Client: The target is the molybdopterin synthase sulfur carrier subunit from Pseudomonadota: MDTAVKENAQQSGITVRVRFIGDLPAITGQRTRTVNLPKGATVASLFESLTQTYGKDFSLRLFSRPGKLHHTIFIFVDGEDYNERDGLAAKLGESSEVELLMLPVICGG

The starting nanobody, numbered sequentially along its chain, is: DVQLVESGGGLVQPGGSLRLSCAYSGSDDIIFIVDWYRQAPGKERELVAGIDFLGLGYADSTNYADSVKGRFTISRDSAKNTVYLQMNSLKPEDTAVYYCNAHALAGRKLETYWGQGTQVTVSS

Predicted complex (target, then binder):
């Protein structure tokens, strides 16, 4: 088993279907995305992958500071608020659906 | 809870037009998507058109099934709490029950709501 290249591609990983809701589709350009992650991946791991895909501006719009989401951001893992699990440390299952909601901006800032 | 009431269905000749309405109510829920689905007898329910309610600085985002692009237009009037489906150049293949579907945030939980449907029949 090759180490570096194969840690992501050859491992029996997990498939995460991400739905972008609220203002997020305007930022990402798409309603959904499928992300493949290693076994044991967390919500935090998912955000690292999404940041690589959409760039640092995506992360800056979701996080007020490292590890802290803006209050307008909601995360649901298989329909359950991630705070009902272990927050960003919550582990994702082999076939998880994650909904990311950014509440629409009502007042211009 | 969000309640959805569809209206505007009926019998129409091929080439005709109908406008469907989906009136939504539910004071505490934040609606962020409304979709129209349709189901013909013996077929699976299919997405026809959808609208994403976007915030200030963004136009609402719309999407359509290939079979209706150019003929159907989804829109909303937020003052009336209503989403419309304008259906032009109707074909017999458009005959179905049309359902309104809403996705909303209820407290800290995502919810999906369905209307009871309205019949559209395109026939000579």
């Amino acid at each position: 088993m090759d180490t570096a290249v194969k840690e992501n591609a050859q491992q029996s990983g997990i498939t995460v279907r991400v739905r972008f809701i609220g203002d997020l589709p305007a930022i990402t350009g798409q309603r959904t995305r499928t992300v493949n992650l290693p076994k044991g991946a967390t919500v935090a791991s998912l955000f690292e992958s999404l940041t690589q895909t959409y760039g640092k501006d995506f992360s800056l719009r979701l996080f007020s500071r490292p590890g802290k989401l803006h209050h307008t951001i909601f995360i649901f893992v298989d329909g359950e608020d991630y705070n009902e699990r272990d927050g960003l440390a919550a582990k994702l299952g082999e076939s998880s659906e994650v909904e990311l909601l950014m509440l629409p901006v009502i007042c211009g800032g | 809870d969000v309640q959805l009431v569809e209206s505007g269905g009926g019998l129409v000749q091929p080439g005709g037009s109908l406008r469907l309405s989906c009136a939504y109510s539910g004071s505490d829920d934040i609606i962020f998507i409304v979709d129209w689905y349709r189901q013909a007898p013996g077929k699976e329910r299919e997405l026809v058109a959808g609208i994403d309610f976007l915030g200030l600085g963004y136009a609402d985002s719309t999407n359509y099934a290939d079979s209706v692009k150019g003929r159907f237009t989804i829109s909303r009037d937020s003052a009336k709490n209503t989403v419309y489906l304008q259906m032009n150049s109707l074909k017999p293949e458009d005959t179905a029950v049309y359902y309104c579907n809403a996705h909303a945030l209820a407290g800290r939980k995502l919810e999906t709501y369905w209307g009871q449907g309205t019949q559209v029949t395109v026939s000579s």

Consultant: Every structure here is modelled, so read each effect on binding as a prediction rather than a measurement.

Client: If we introduce G55->V in the binder's CDR2, should we expect an improvement?

Consultant: No, expect a decline. The G55 backbone hydrogen-bonds to target D23, and with valine the binder has no reliable placement. A branched side chain may crowd this turn or restrict its shape. The starting design remains the template, the best design so far, on which each step builds.

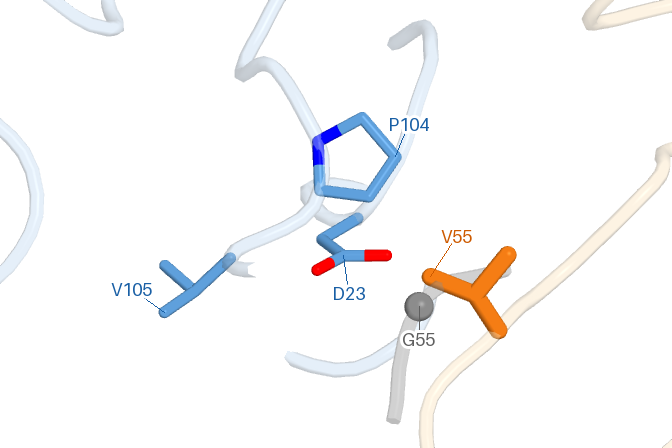
Close-up of G55->V, with the old residue gray, the new one orange, and target D23, P104 and V105 blue. Only one of the repeated predictions is pictured each time, with dashes for its possible hydrogen bonds; some don't hold up in repeat predictions, and the text doesn't count them.

Client: If R108->N is made in CDR3, does binding suffer?

Consultant: Yes, it is predicted to suffer. R108 lies against target F74 and forms a salt bridge with target D81. The variant's position is uncertain, but a short, neutral asparagine presumably offers neither the reach nor the charge.

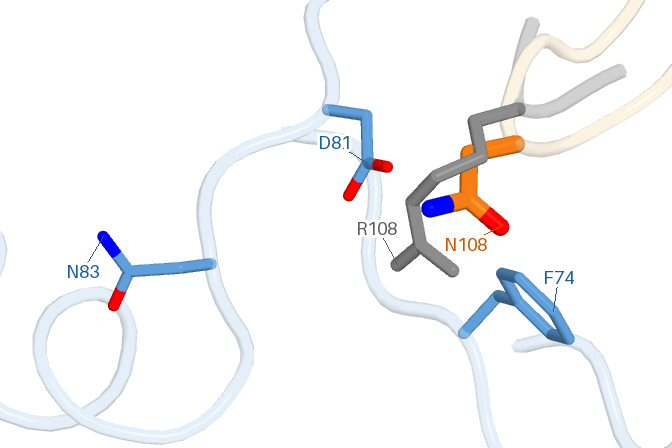
R108->N beside target F74, D81 and N83.

Client: Is H103->D with L110->Y, both in CDR3, predicted to improve on the template?

Consultant: No, it is a step backward. H103 only grazes target R19, while L110 rests on target F76 and E99. Aspartate near arginine sounds attractive, but no dependable complex emerges, and the two changes cannot be judged separately.

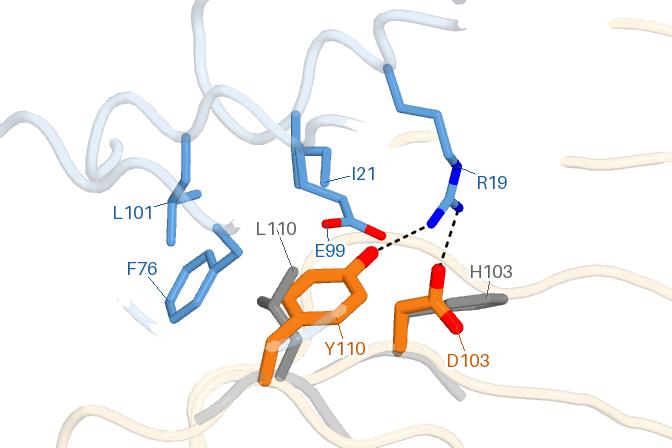
H103->D and L110->Y with target R19, I21, F76, E99 and L101.

Client: Pick the word for binding with G55->L: stronger or weaker?

Consultant: Weaker, by prediction. Glycine's backbone bond to target D23 again gives way to an unresolved arrangement. Leucine branches farther from the backbone than valine, so bulk seems the likelier shared problem.

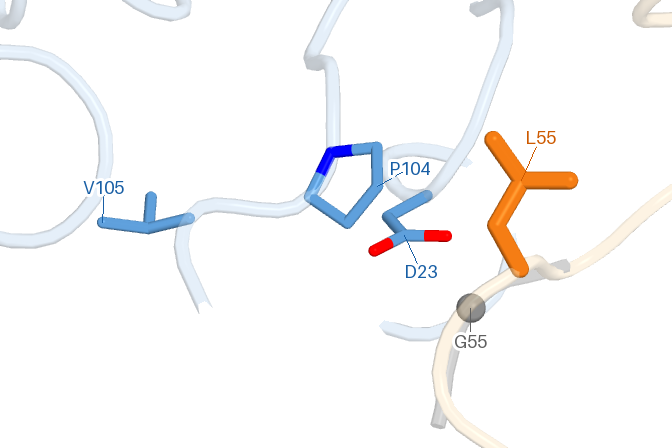
G55->L near target D23, P104 and V105.

Client: How would you categorise L56->S in CDR2 plus K109->R in CDR3: affinity-enhancing, reducing or neutral?

Consultant: Affinity-neutral in the model, so the template stays. Serine keeps leucine's backbone bond to target V105 and its contact with target C107, but loses target I106. Either residue at binder position 109 merely brushes target F76. A bond between backbones needs no particular side chain, which may explain the tolerance.

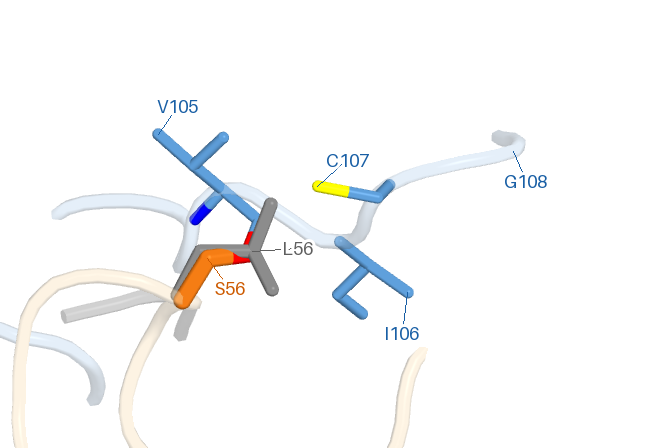
L56->S alongside target V105, I106, C107 and G108.

Client: Is Y58->L with L110->G worth synthesizing for tighter binding?

Consultant: No, it is predicted to bind far worse. In CDR2, Y58 contacts the target's D23 and A26 and hydrogen-bonds to its R61, while binder L110 covers target F76 and E99. The variant cannot be placed with confidence. Losing a hydroxyl-bearing ring and an entire hydrophobic side chain plausibly loosens both loops.

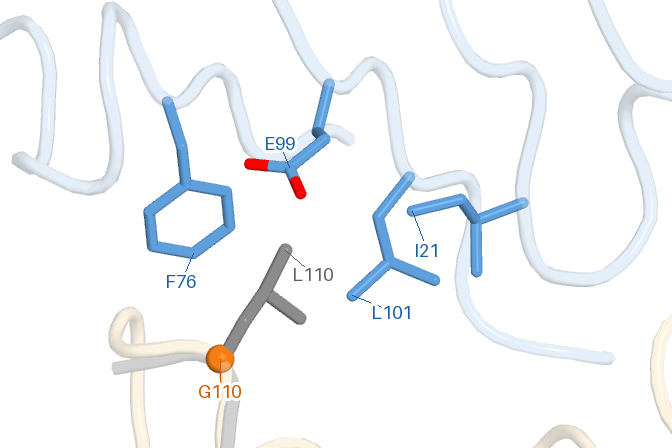
L110->G laid onto the template's pose, with target I21, F76, E99 and L101.

Client: Should we expect an improvement from G50->L and G55->D in CDR2?

Consultant: No, expect a large decline. G50 sits at the fringe of target R31, G55 bonds to target D23, and the variant has no convincing fit. Leucine may crowd its neighbours, while aspartate could add both bulk and charge repulsion beside target D23.

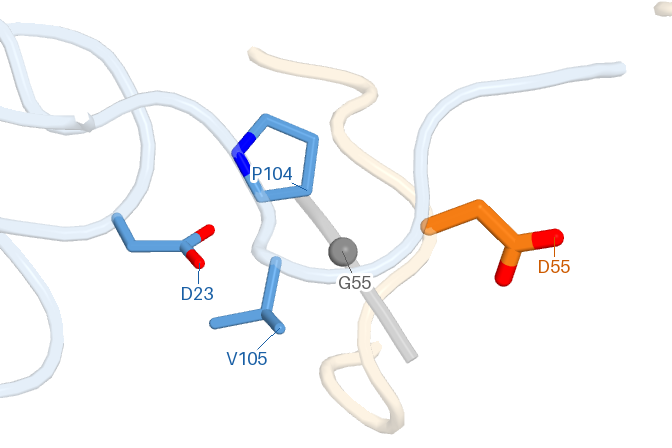
G55->D near target D23, P104 and V105.

Client: Does binding suffer with F53->Y and Y58->W?

Consultant: Yes, modelled binding declines. Binder F53 hardly reaches target P104, whereas Y58 engages target D23, A26 and R61. Both changes preserve an aromatic ring, but tryptophan is larger and lacks tyrosine's hydroxyl. Without a trustworthy structure, that explanation is tentative.

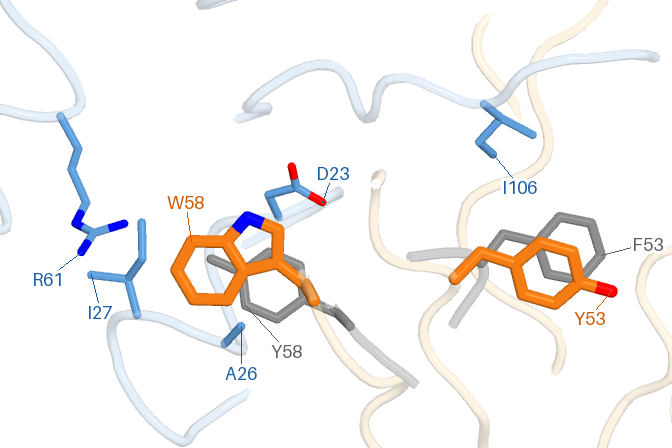
F53->Y and Y58->W with target D23, A26, I27, R61 and I106.

Client: Is L54->N in CDR2 predicted to beat the template?

Consultant: No, it falls behind. L54 skims target G22, D23, A26 and P104, and the asparagine variant has no settled position. Such light contacts hardly explain the loss, though the site may prefer a nonpolar side chain.

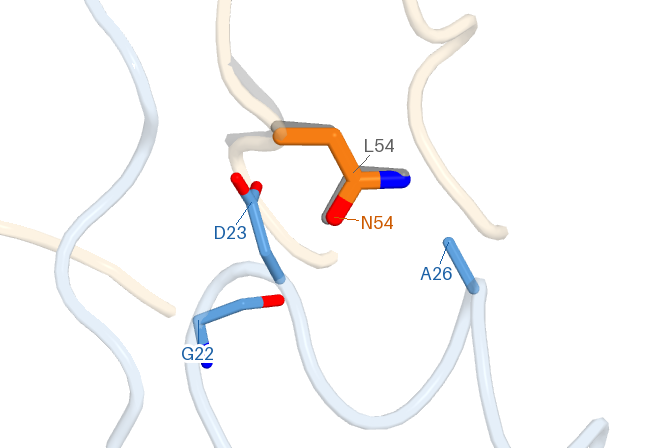
L54->N beside target G22, D23 and A26.

Client: Stronger or weaker with F32->V in CDR1 and L110->Y in CDR3?

Consultant: Stronger, as computed, and both changes enter the template. F32 leans on target I21 and L101, whereas valine makes no lasting contact. Y110 retains target F76 and E99, adds target I21 and G79, and bonds backbone to backbone with that glycine.

The binder also shifts. Its I33 now meets target R19 and I21, and its D35 forms a salt bridge with target R19. It gives up the links from D52 to target R31, G55 to target D23, and L56 to target V105. Since L110->Y also appears in a losing pair with H103->D, context matters. Perhaps the smaller valine frees target I21 for tyrosine.

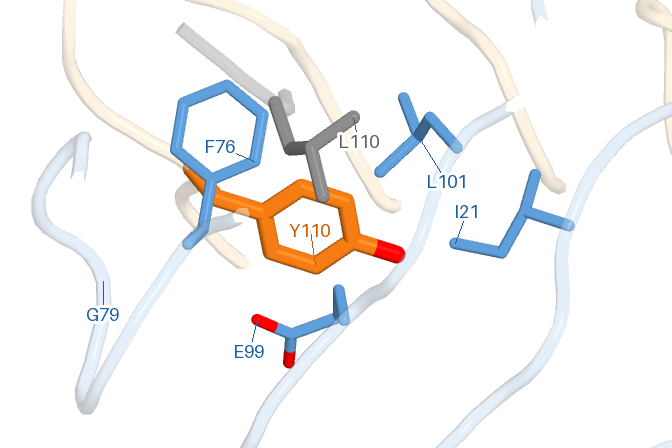
L110->Y among target I21, F76, G79, E99 and L101.

Client: Which category fits L105->I with K109->R, both in CDR3?

Consultant: Affinity-enhancing by prediction, and both carry forward. Isoleucine keeps target F76 but here loses target L101. Arginine trades lysine's salt bridge with target E80 for contact with target G79 and a hydrogen bond to its backbone. Binder H103 also settles against target R19. The loop may fit more closely, but neither change alone earns the credit.

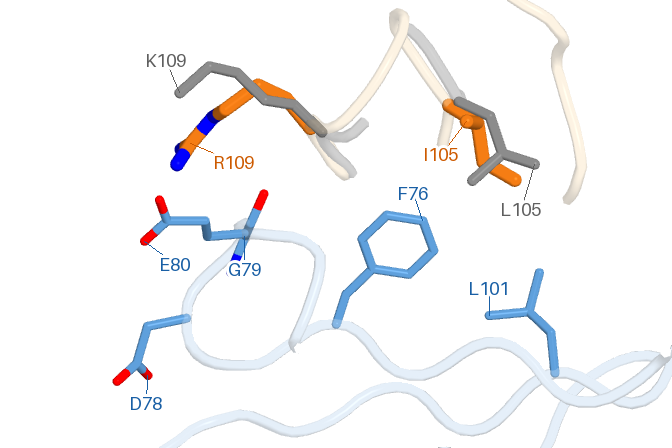
L105->I and K109->R with target F76, D78, G79, E80 and L101.

Client: Is G55->A worth making if I want tighter binding?

Consultant: Yes, it is predicted to bind better and becomes the template. In the shifted complex, glycine only brushes target D23 and P104, while alanine nestles against target G22. Binder L56 gains target P104, and the backbones of framework D60 and T62 bond to target R31, although binder D35 loses its bridge to target R19.

A methyl group seems small enough to fit and may steady the turn. The larger replacements at this position predate the shift, so size may not be the whole explanation.

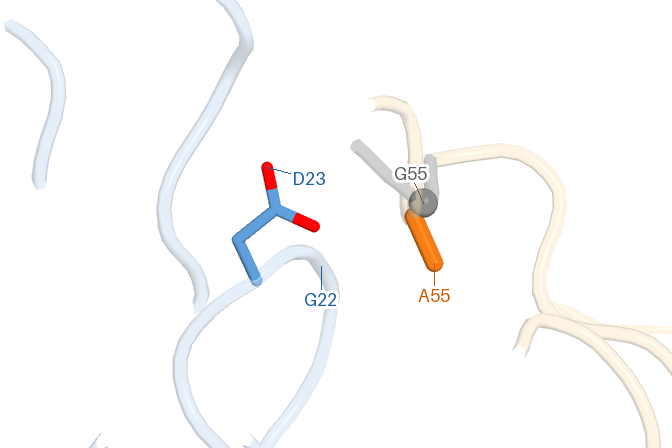
G55->A beside target G22 and D23.

Client: If we introduce L56->S alone, should the binder improve?

Consultant: No, expect no meaningful difference. Serine preserves the backbone bond to target D23 and hydrogen-bonds to it through the side chain too, but gives up leucine's contact with target P104. The polar gain may simply offset the nonpolar loss. Leucine stays.

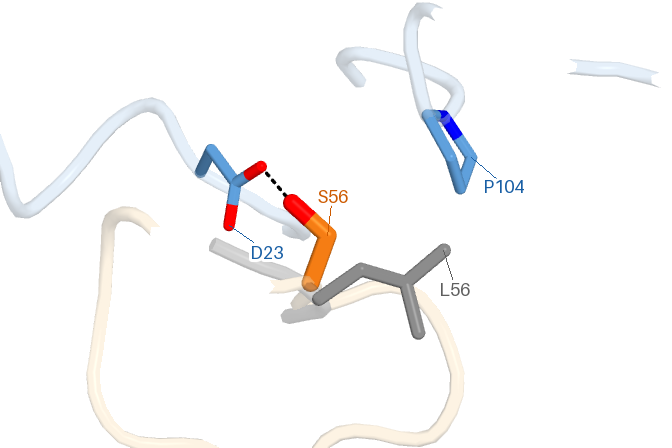
L56->S with target D23 and P104.

Client: Would A104->V in CDR3 hurt binding?

Consultant: No, it is expected to hold steady. Neither residue touches the target consistently, so the extra bulk apparently has nothing to grip. The template keeps alanine.

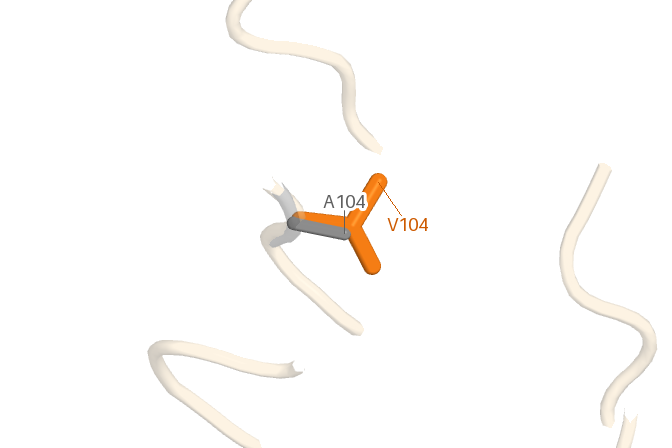
A104->V, with no target residue close enough to be drawn.

Client: Is D29->A in CDR1, together with L56->S, a predicted improvement?

Consultant: No, it is roughly equal, and neither change is kept. Binder position 29 has no stable target partner before or after, so its charge looks dispensable. Serine again exchanges contact with target P104 for hydrogen bonding to target D23.

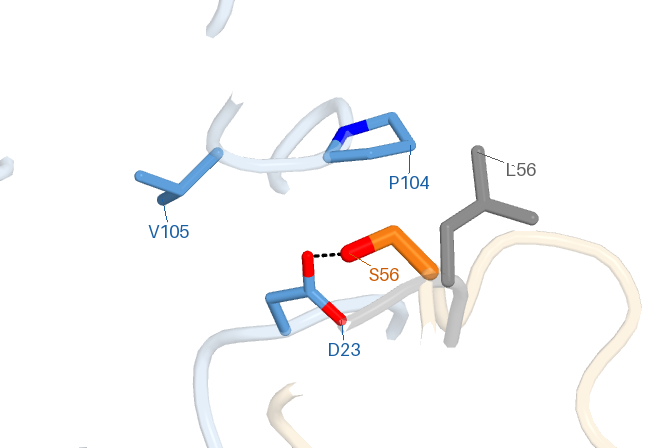
L56->S near target D23, P104 and V105.

Client: And D52->V with Y58->D in CDR2: stronger or weaker?

Consultant: Much weaker, according to the prediction. D52 hydrogen-bonds to the backbone of target G22, which valine's side chain cannot do. Y58 lightly touches target D23 and A26, and aspartate loses even that. Binder L54 also parts from target I21 and L103, and binder D60 loses its bond to target R31, though binder N63 gains one. D52 may position the loop, but a new negative charge near target D23 could hurt as well.

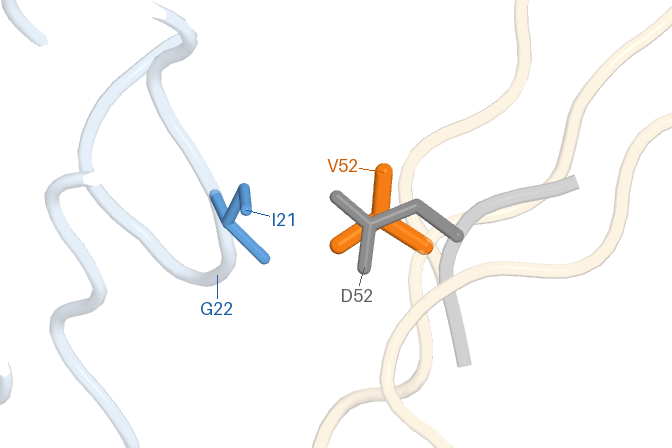
D52->V beside target I21 and G22.

Client: How do you classify D52->T with the reversion I105->L?

Consultant: Strongly affinity-reducing in the model. In the template, D52 bonds to target G22 and I105 contacts target F76 and L101, while the variant finds no credible placement. Leucine at 105 is tolerated in earlier templates, so suspicion falls on losing aspartate, whose charge and geometry threonine cannot match. Neither D52 replacement is isolated, however.

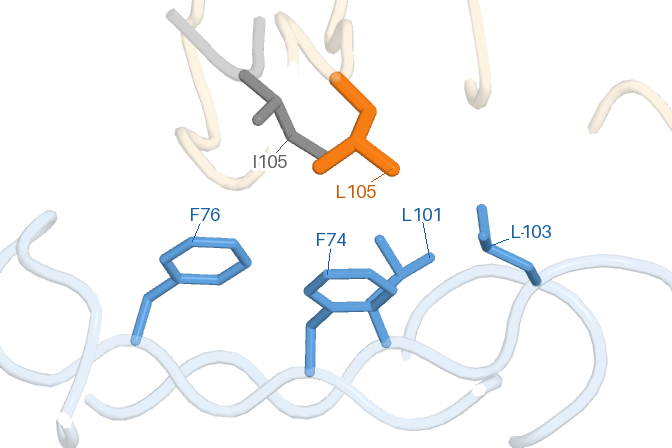
I105->L with target F74, F76, L101 and L103.

Client: Does G57->N in CDR2 with R108->G in CDR3 merit synthesis for tighter binding?

Consultant: Probably not, as predicted binding looks unchanged, and the template stands. Asparagine loses glycine's backbone bond to target D23. Removing arginine sacrifices close contact and salt bridges with target D81 and E84, plus a backbone bond to that aspartate. Binder V32 gains target I21, but the contacts do not really explain why so much loss costs so little.

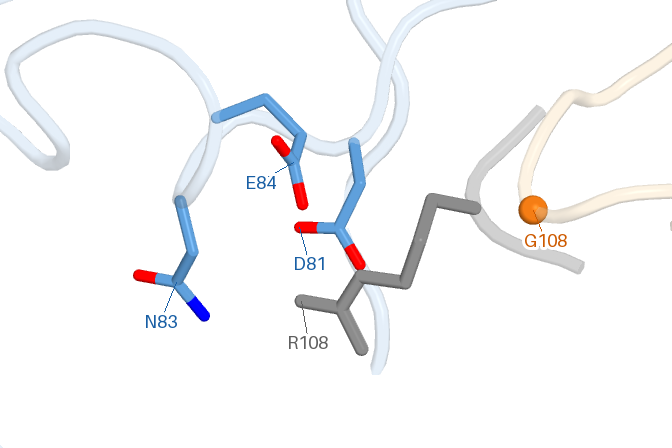
R108->G beside target D81, N83 and E84.

Client: Should we expect L54->V with R109->A to improve the binder?

Consultant: No, expect a decline. L54 spans target I21, L103 and P104, while the shorter valine reaches only target L103. Binder position 109 remains marginal to target F76 and G79 either way. Lost hydrophobic reach is the likelier cause, though R109->A may contribute.

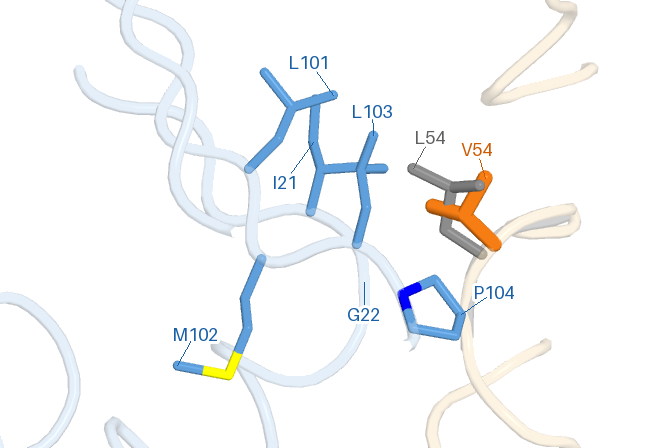
L54->V among target I21, G22, L101, M102, L103 and P104.

Client: Which design comes out best overall?

Consultant: The template carrying F32->V, G55->A, L105->I, K109->R and L110->Y. It is predicted to bind far better than the start, with a confidently modelled interface. Its sequence is: DVQLVESGGGLVQPGGSLRLSCAYSGSDDIIVIVDWYRQAPGKERELVAGIDFLALGYADSTNYADSVKGRFTISRDSAKNTVYLQMNSLKPEDTAVYYCNAHAIAGRRYETYWGQGTQVTVSS

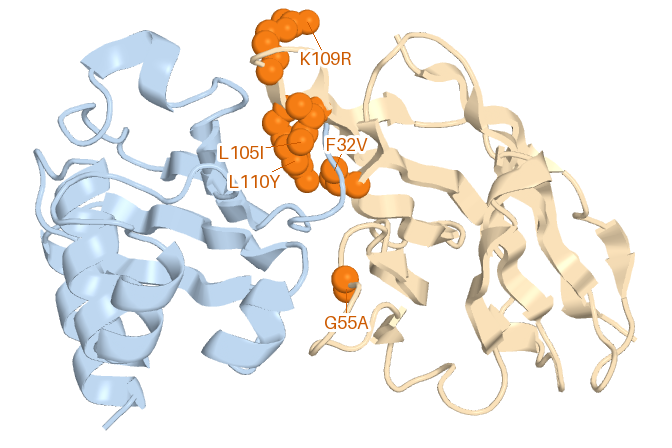
The final complex, with the target pale blue, the binder pale orange, and side chains that differ from the start as orange spheres.

Client: What does this target want from a binder?

Consultant: The predictions favor hydrophobic cover over target I21, F76, L101, L103 and P104, bordered by backbone hydrogen bonds. On the binder, that cover comes from I33, a full-length leucine at 54, an aliphatic residue at 105 and tyrosine at 110. The gain with Y110 comes alongside V32, and that with I105 alongside R109, so those pairs are best kept together.

In CDR2, they favor aspartate at 52 and a small alanine at 55, both facing target G22. The backbones of binder 56 and 57 hold target D23, and those of 60 and 62 hold target R31. Binder positions 29, 56 and 104 tolerate the changes tried, and R108 seems to matter more before the shift than after it.

They argue against replacing D52, shortening L54 or making it polar, and, at least in the starting arrangement, putting bulk at 55. Every pair that replaces Y58 also fares worse, so that tyrosine is safer left in place.